# Reshaping a nanobody against an anti-sigma factor antagonist

A phenylalanine on a loop, with acidic residues for neighbors, marked one end of the site. Beyond it ran helices rich in leucine and isoleucine. This surface belonged to an anti-sigma factor antagonist from Bacillota, and the binder was a nanobody. All structures and binding effects described here were computed, and none was measured.

Target sequence: MENKIRISTFDNGLIIKISGELDSYKTLAYKTKIRKEMERSQPLYLIFDFKNLQFLDSAGIGLVLGRYNEVKNYGGEVGVIGLSSYAEKIVKISGLSSVIGIYKSLAQFKKEVEVKNG

Starting nanobody: QVQLQESGGGLVQPGGSLRLSCAASGSISSFSLTGWYRQDPGKGRELVALIPANGSTFYAGSVKGRFTISRDNAKNTVYLEMSSLKPEDTAVYYCNAVRISRRPPPPDFWGQGTQVTVSS

Predicted starting complex, target first:
């Protein structure tokens, strides 16, 4: 699977799709791309799509935490979709589930945002 | 099998400082995530601070700016520097470590906890 990042927009949010594997070099490059889009739009919601991420490790977790720290400065929220059962255990064991939203899909996230705003 | 032992807790006045240590019985360089949690009686454990091997640290909003997490791989120790302590910081503090590998399930390790009491 090719290593890449795709950032797209929805309503008040960004969706960050990461595929392949993360290492320290790619994490730095991805951080820069994400921060540029965040500065442009100041998204209320920042959604990481890890469906095609081969392995979630400390680099991936650190990337998410850094963006969480940044988005919280203006009251935004972070969510993650597409976690494998293994990655979901890591998120729960680490306590990150109390910090970020965990969703099964973008559709579930949008439904919950719609209910919250409706 | 790695064991974690917390130390450095105690009784301190509001505004005071403490440094908690979490000594590992083996190398911590293989741990992908290390962190500190705290627990009030009758409540679940709350994540206080988390330091991944790579990337940004996390601090709970209630401690940001007052607490600093760090790790020293040479000493196999994780620290929590606590300053400007408040009565609401009173809790048992636990160290946690997770080794993320490609072979599930990821092993995680907990210490037995150290009491921090902030009162005048």
């Amino acid at each position: 699977m090719e290593n890449k990042i795709r950032i797209s927009t929805f309503d008040n949010g960004l969706i960050i799709k990461i595929s392949g594997e993360l290492d320290s070099y790619k994490t730095l490059a991805y951080k820069t791309k994400i921060r540029k889009e965040m500065e442009r739009s100041q998204p209320l919601y920042l959604i990481f799509d890890f469906k095609n991420l081969q392995f979630l490790d400390s680099a991936g977790i650190g990337l998410v935490l850094g963006r969480y720290n940044e988005v919280k400065n203006y009251g935004g929220e972070v969510g993650v979709i597409g976690l494998s059962s293994y990655a979901e255990k890591i998120v729960k064991i680490s306590g990150l589930s109390s910090v970020i939203g965990i969703y099964k899909s973008l559709a579930q996230f949008k439904k919950e945002v719609e209910v919250k705003n409706g | 099998q790695v064991q974690l032992q917390e130390s450095g807790g105690g009784l301190v006045q509001p505004g005071g400082s403490l440094r908690l240590s979490c000594a590992a019985s083996g190398s911590i360089s293989s741990f992908s995530l290390t962190g500190w949690y705290r627990q009030d009686p009758g409540k679940g454990r709350e994540l206080v601070a988390l330091i991944p091997a790579n990337g940004s640290t996390f601090y709970a909003g209630s401690v940001k700016g007052r607490f600093t997490i760090s790790r020293d791989n040479a000493k196999n120790t994780v620290y929590l520097e606590m300053s400007s302590l408040k009565p609401e910081d009173t809790a048992v503090y636990y160290c946690n470590a997770v080794r993320i590998s490609r072979r599930p399930p990821p092993p995680d390790f907990w210490g037995q906890g150290t009491q921090v009491t902030v009162s005048s």

Numbering runs sequentially along each chain, without an antibody scheme. Substituted residues are always the binder's, and the residues they touch are the target's. Each mutant was built on the best design so far, called the reference, and compared with it.

1. L33G and P104E replaced a CDR1 leucine resting on target Ile61 and a CDR3 proline against Tyr86. Relative to the reference, the pair seemed to strongly disfavor complex formation in the prediction. No reliable pose emerged. Glycine may have left Ile61 uncovered while loosening the loop.

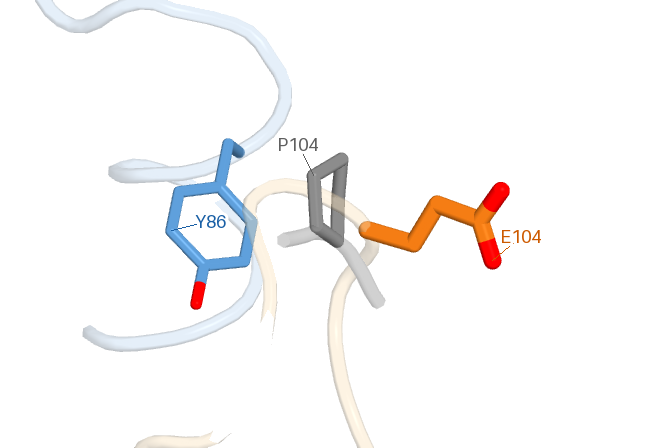
P104E near target Tyr86, overlaid on the earlier pose, with the old side chain gray, the new one orange and target residues blue. Each close-up shows one of several predicted models, with close polar atoms joined by dashes; a bond that most other predictions lack is treated as absent in the text.

2. T57L and S101Y changed residues whose backbones hydrogen-bonded to target Asn69 and Tyr86, respectively. The predicted verdict for binding was severe impairment. The complex could not be placed with confidence. Backbone bonds can survive a substitution, so added bulk was a plausible culprit.

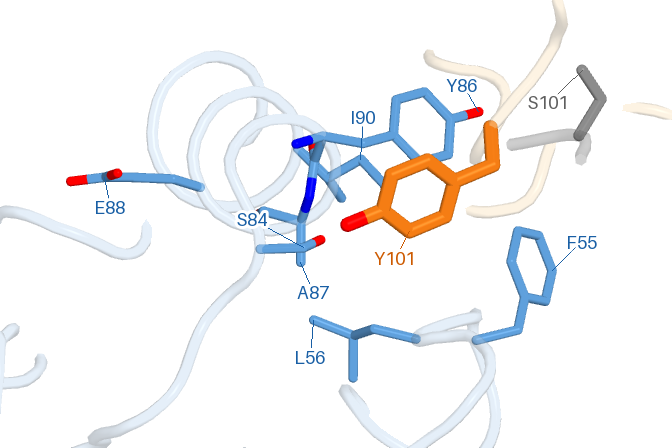
S101Y overlaid on the earlier pose, near target Phe55, Tyr86 and Ile90.

3. F58K, P104S, P105M and P106Y replaced the CDR2 ring lying across target Leu65, Tyr68 and Val99, plus prolines at or near Tyr86. Affinity was estimated to be far lower than the reference's, with no dependable pose. A charge on a greasy patch or a floppier CDR3 could each have been responsible.

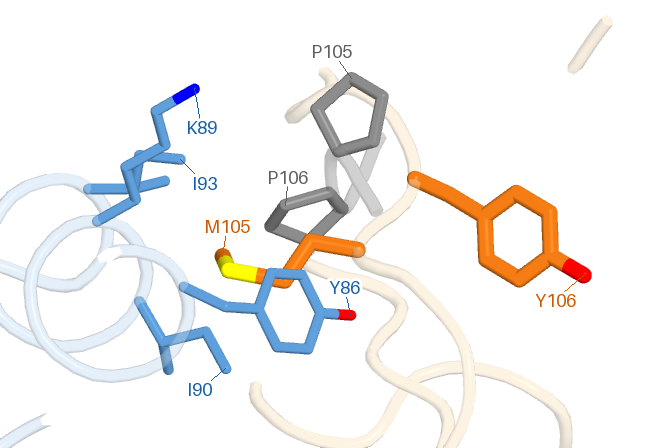
P105M and P106Y overlaid on the earlier pose, near target Tyr86, Lys89 and Ile93.

4. T57L and F58N altered the residue bonded to target Asn69 and the ring over Leu65, Tyr68 and Val99. With both installed, the nanobody was predicted to be a much inferior binder. Its placement was uncertain. Small, polar asparagine probably covered that patch poorly, though T57L remained a suspect too.

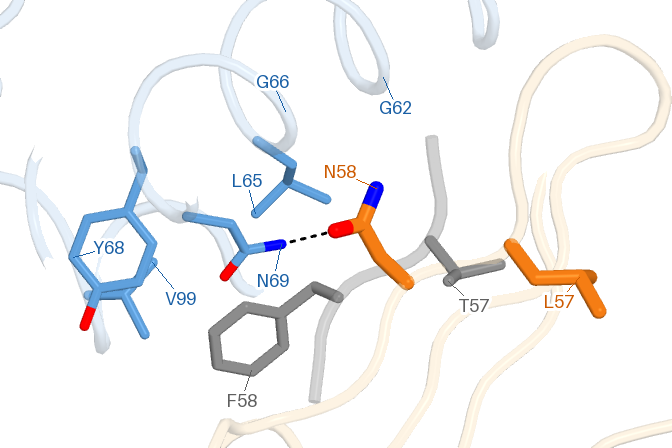
F58N and T57L beside target Leu65, Tyr68, Asn69 and Val99.

5. P52N and R102K replaced a CDR2 proline touching target Leu65 and a CDR3 arginine that formed a salt bridge with Glu21 and leaned on Phe55. Computed affinity appeared far below the reference's, and no convincing pose was found. Lysine kept the charge but lacked arginine's flat tip, which may have mattered, as may the new polarity beside Leu65.

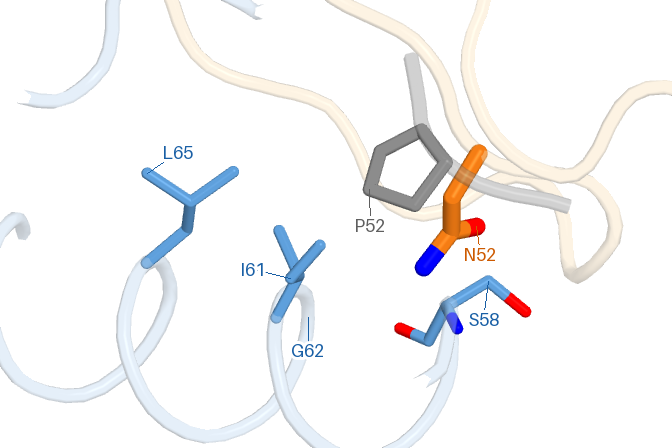
P52N overlaid on the earlier pose, near target Ser58, Ile61, Gly62 and Leu65.

6. S32R and P106L changed a CDR1 serine grazing target Ser58 and a proline against Tyr86. In the prediction, they seemed to weigh heavily against complex formation. The binder had no trustworthy placement. Arginine may have been too large for the serine's spot.

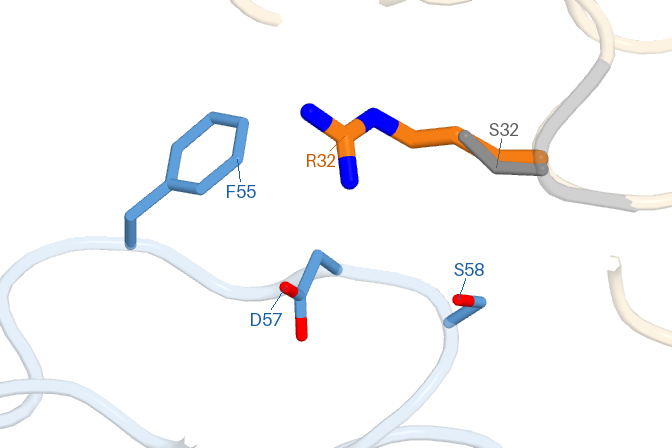
S32R overlaid on the earlier pose, near target Phe55, Asp57 and Ser58.

7. P52F, A53S, N54D and P104E came together. Pro52 had touched target Leu65, Ala53 had brushed Ser58, Asn54 had bonded to Ser58 and touched Ala59, and Pro104 had met Tyr86. The predicted verdict was essentially no change. Phe52 spread over Ser58, Ile61, Gly62 and Leu65, but Asp54 lost steady contact and binder Leu33, Leu50 and Thr57 gave up interactions. Gains and losses probably canceled. P104E was tolerated here, casting suspicion on L33G in mutant 1.

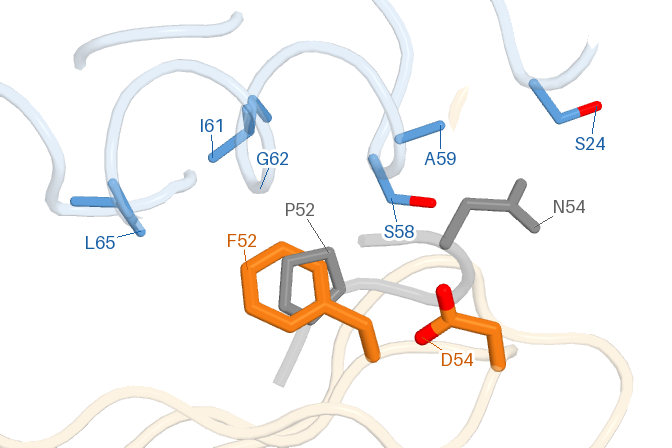
P52F and N54D beside target Ser58, Ala59, Ile61, Gly62 and Leu65.

8. N54S and F58I shortened the asparagine bonded to target Ser58 and replaced the ring over Leu65, Tyr68 and Val99. Affinity was estimated to be close to the reference's, which stayed in place. Ser54 only skimmed the surface, while Ile58 held Leu65 and Val99 but missed Tyr68. A smaller hydrophobic group apparently could suffice.

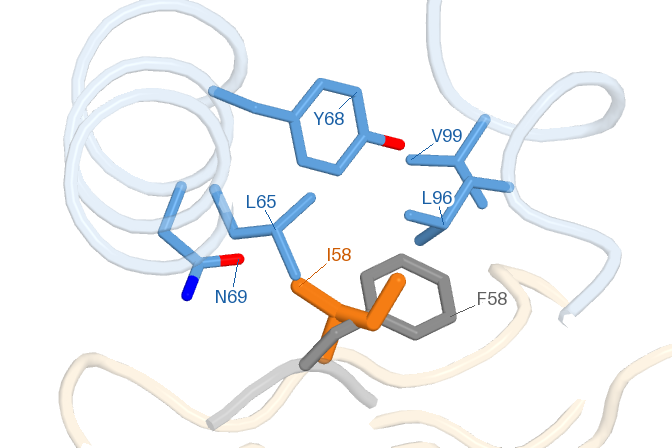
F58I beside target Leu65, Tyr68 and Val99.

9. L33P, N54L, I100R and S101K changed the residues contacting, respectively, target Ile61, Ser58 and Ala59, the Phe55/Asp57/Ile90 cluster, and Tyr86. The mutant was predicted to be a far poorer binder, without a credible pose. Adjacent positive charges may have suited that largely nonpolar cluster badly, but no substitution could be singled out.

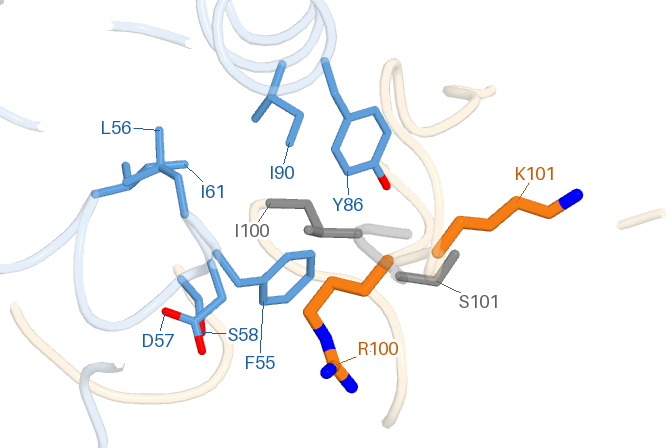
I100R and S101K overlaid on the earlier pose, near target Phe55, Asp57, Tyr86 and Ile90.

10. F58G and R103Y removed the ring over target Leu65, Tyr68 and Val99 and replaced an arginine with no lasting contact. Predicted affinity appeared lower than the reference's. The pose was unresolved, but glycine presumably left the hydrophobic patch bare.

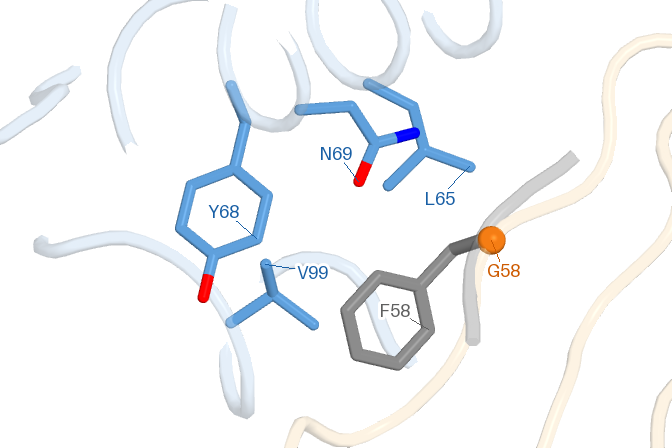
F58G beside target Leu65, Tyr68 and Val99.

11. F58I and R102L replaced that same ring and the arginine engaging target Glu21 and Phe55. Together they seemed, by computation, to sharply disfavor complex formation. No pose was reliable. Since F58I had been tolerated in mutant 8, losing the salt bridge was the likelier cause.

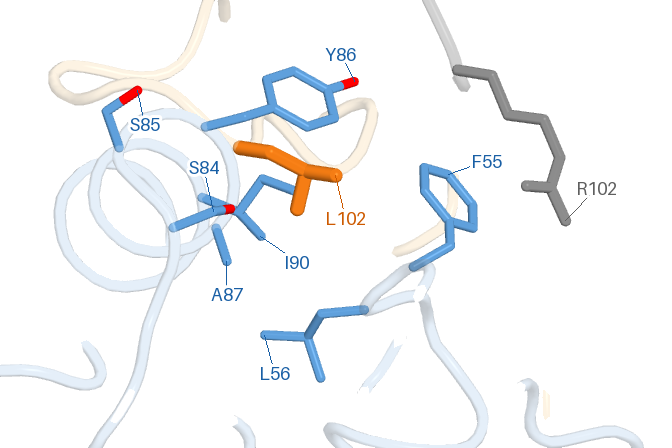
R102L overlaid on the earlier pose, near target Phe55, Tyr86 and Ile90.

12. V98I and P106N changed a CDR3 valine just reaching target Ile93 and the proline against Tyr86. The predicted verdict was improvement, and this mutant became the reference. Ile98 settled against Ile93 and Ser94, while Asn106 kept the Tyr86 contact and binder Pro104 lost it. Isoleucine's extra carbon plausibly filled a gap, though neither substitution was tested alone.

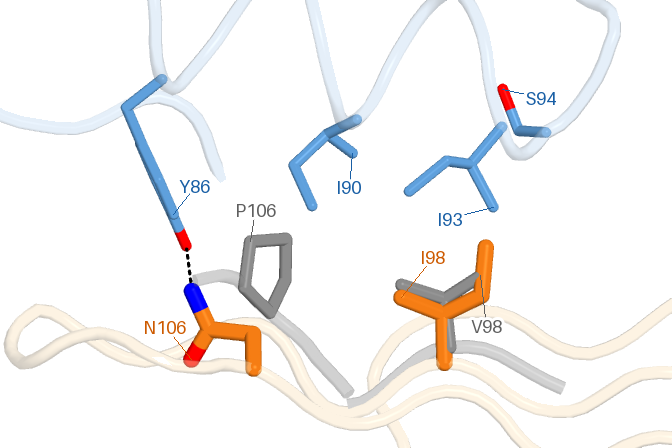
V98I and P106N beside target Tyr86, Ile90, Ile93 and Ser94.

13. P52A, A53G, Y59L and I100Y replaced residues touching target Leu65, grazing Ser58, making no stable contact, and meeting Phe55, Asp57, Tyr86 and Ile90, respectively. Affinity was estimated to be far below the reference's, and the pose was uncertain. A looser CDR2 or a buried tyrosine hydroxyl might have explained it.

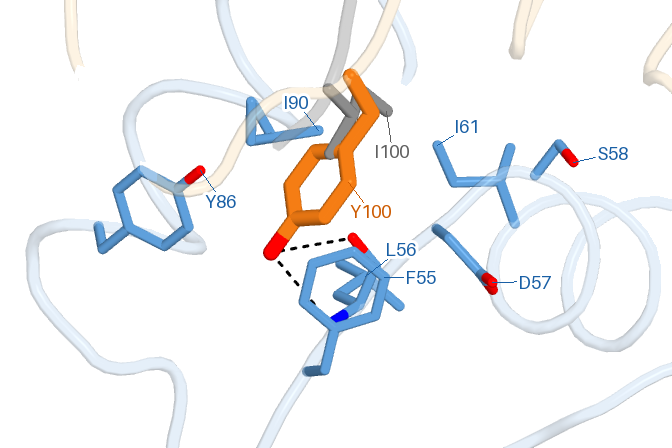
I100Y beside target Phe55, Asp57, Tyr86 and Ile90.

14. P52F, I100F, P104N and D108I came together. Pro52 had touched target Leu65, Ile100 the Phe55 cluster and Asp108 Ile93, while Pro104 had no steady partner. The nanobody was predicted to be a superior binder and became the reference. The pose shifted: Phe52 lay on Ser58 and Gly62, Phe100 spanned Phe55 through Ser58 plus Ile90, and Ile108 met Ile90, Ile93 and Ser94. Binder Ser32 and Leu47 gained hydrogen bonds to target Ser58 and Ser98, while binder Thr57 lost its bond. Broader hydrophobic coverage probably helped.

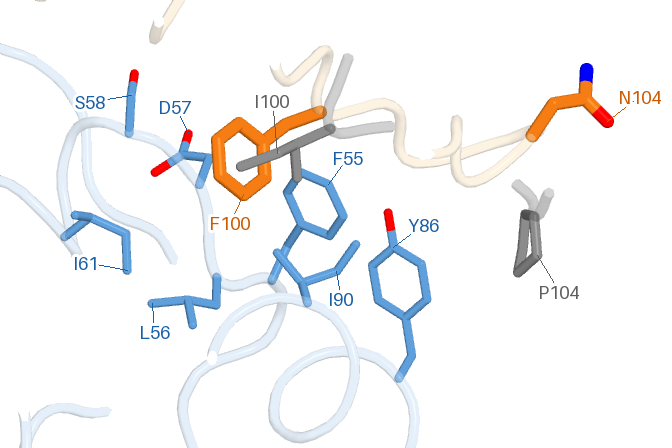
I100F and P104N beside target Phe55, Asp57, Ser58, Tyr86 and Ile90.

15. L50I, F58Y, S101G and N106V changed a leucine on target Leu96, the ring over Leu65, Tyr68, Asn69 and Val99, a serine brushing Phe55, and an asparagine without steady contact. Computed affinity appeared much lower than the reference's. Ile50 hardly reached Leu96, and Tyr58 lost Tyr68 and Val99. Val106 gained Tyr86 and Ile90, apparently too little to offset the thinner CDR2 packing.

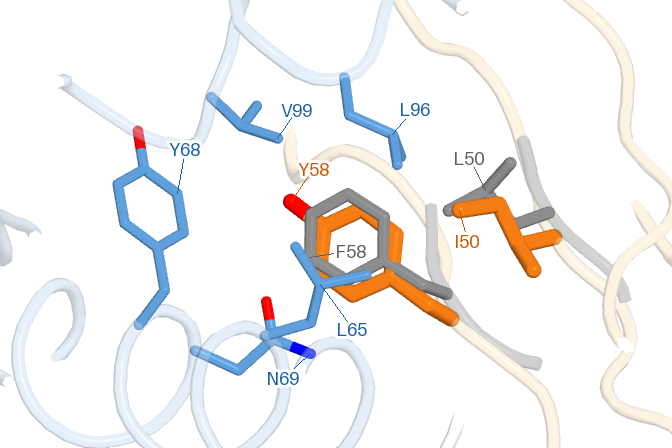
F58Y and L50I beside target Leu65, Tyr68, Leu96 and Val99.

16. F100I and I108D restored the starting residues in place of the ring on the target's Phe55 loop and the isoleucine on Ile90, Ile93 and Ser94. The reversal seemed to strongly disfavor the modeled complex. Ile100 lost Leu56 and Ser58, Asp108 kept only Ile93, and the hydrogen bonds from binder Ser32 and Leu47 vanished. The pair therefore appeared important to mutant 14's gain, although their shares stayed unknown.

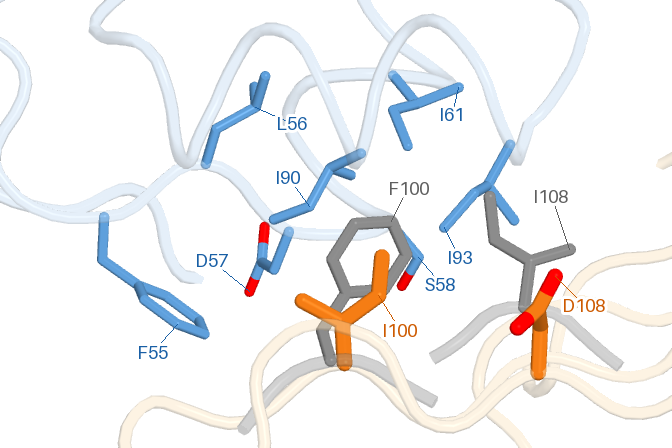
F100I and I108D beside target Phe55, Ser58, Ile90 and Ile93.

17. N96S and R102W replaced an asparagine bonded to the backbone of target Ser94 and the arginine engaging Glu21 and Phe55. The predicted verdict was major impairment, with no secure pose. Serine was perhaps too short for the bond, and tryptophan could not form a salt bridge.

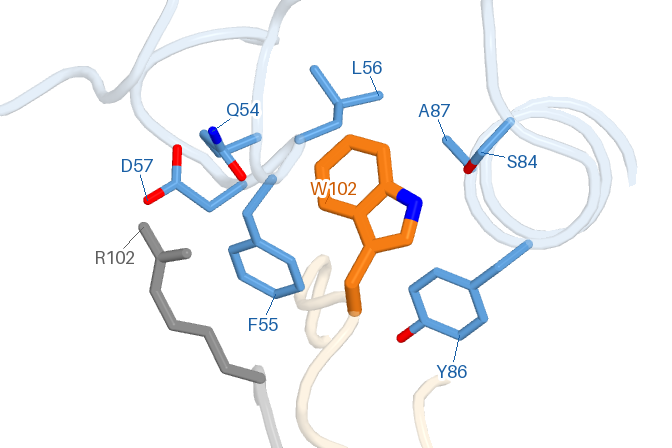
R102W overlaid on the earlier pose, near target Phe55, Asp57 and Tyr86.

18. P105K and P107I replaced one CDR3 proline against target Tyr86 and another with no lasting contact. Affinity was estimated to be higher, making this the reference. Neither new residue steadily touched the target. Binder Tyr37 and Asn96 gained bonds to the backbone of target Ile93, while binder Leu50 lost Leu96 and Phe100 lost Phe55. The contacts offered no clear explanation, though the loop may have relaxed.

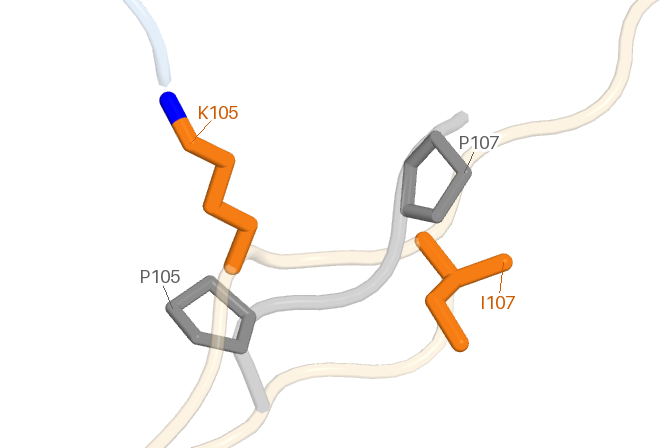
P107I and P105K, with the old binder overlaid on the new pose and no target residue near enough to draw.

19. F52L and N106D changed the ring on target Ser58, Ile61 and Gly62 and an asparagine brushing Ile90. The mutant was predicted to be a markedly inferior binder. Leu52 only grazed Ser58 and Gly62, Asp106 skimmed Lys89, Ile90 and Ile93, and binder Ser32 and Tyr37 lost hydrogen bonds. Leucine probably fitted the flat surface at Gly62 less well than a ring, though the added charge may have contributed.

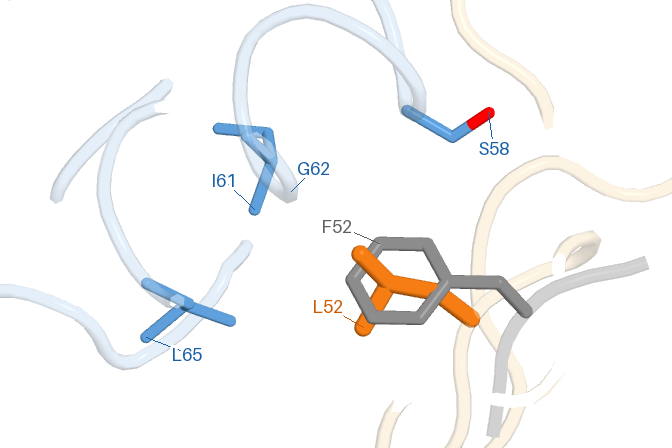
F52L beside target Ser58, Ile61, Gly62 and Leu65.

The best design overall was mutant 18, carrying P52F, V98I, I100F, P104N, P105K, P106N, P107I and D108I. It was predicted to bind far better than the start, through a confidently modeled interface.

Final nanobody: QVQLQESGGGLVQPGGSLRLSCAASGSISSFSLTGWYRQDPGKGRELVALIFANGSTFYAGSVKGRFTISRDNAKNTVYLEMSSLKPEDTAVYYCNAIRFSRRNKNIIFWGQGTQVTVSS

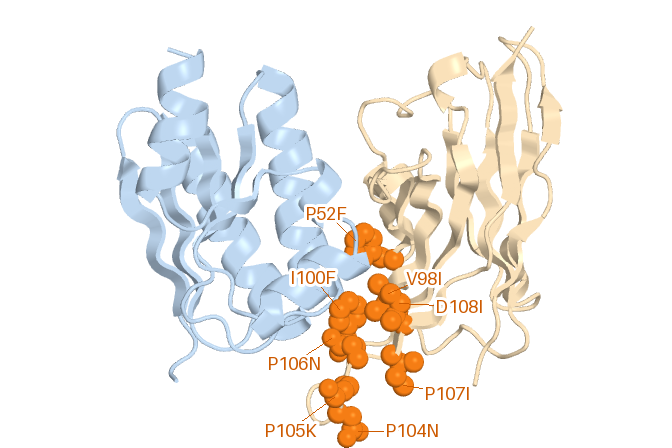
The final complex, with the target pale blue, the binder pale orange and side chains differing from the start as orange spheres.

For this target, the predictions favored broad hydrophobic coverage: binder Phe52 over target Ser58, Ile61 and Gly62, binder Phe58 over target Leu65, Tyr68, Asn69 and Val99, and binder Phe100 over target Asp57, Ser58 and Ile61. Isoleucines at binder positions 98 and 108 suited target Ile93, and framework Leu47 covered target Gly95 and Val99.

Polar anchors completed the modeled interface. Binder Arg102 paired with target Glu21 and Asp23 while leaning on Phe55, binder Tyr37 and Asn96 bonded to the target backbone around Ile93, and binder Ser32 bonded to target Ser58. The predictions argued against replacing Arg102, putting polar groups or glycine at binder position 58, or shrinking the hydrophobic side chains at 52, 100 and 108. Since substitutions always came in groups, these preferences remained inferences.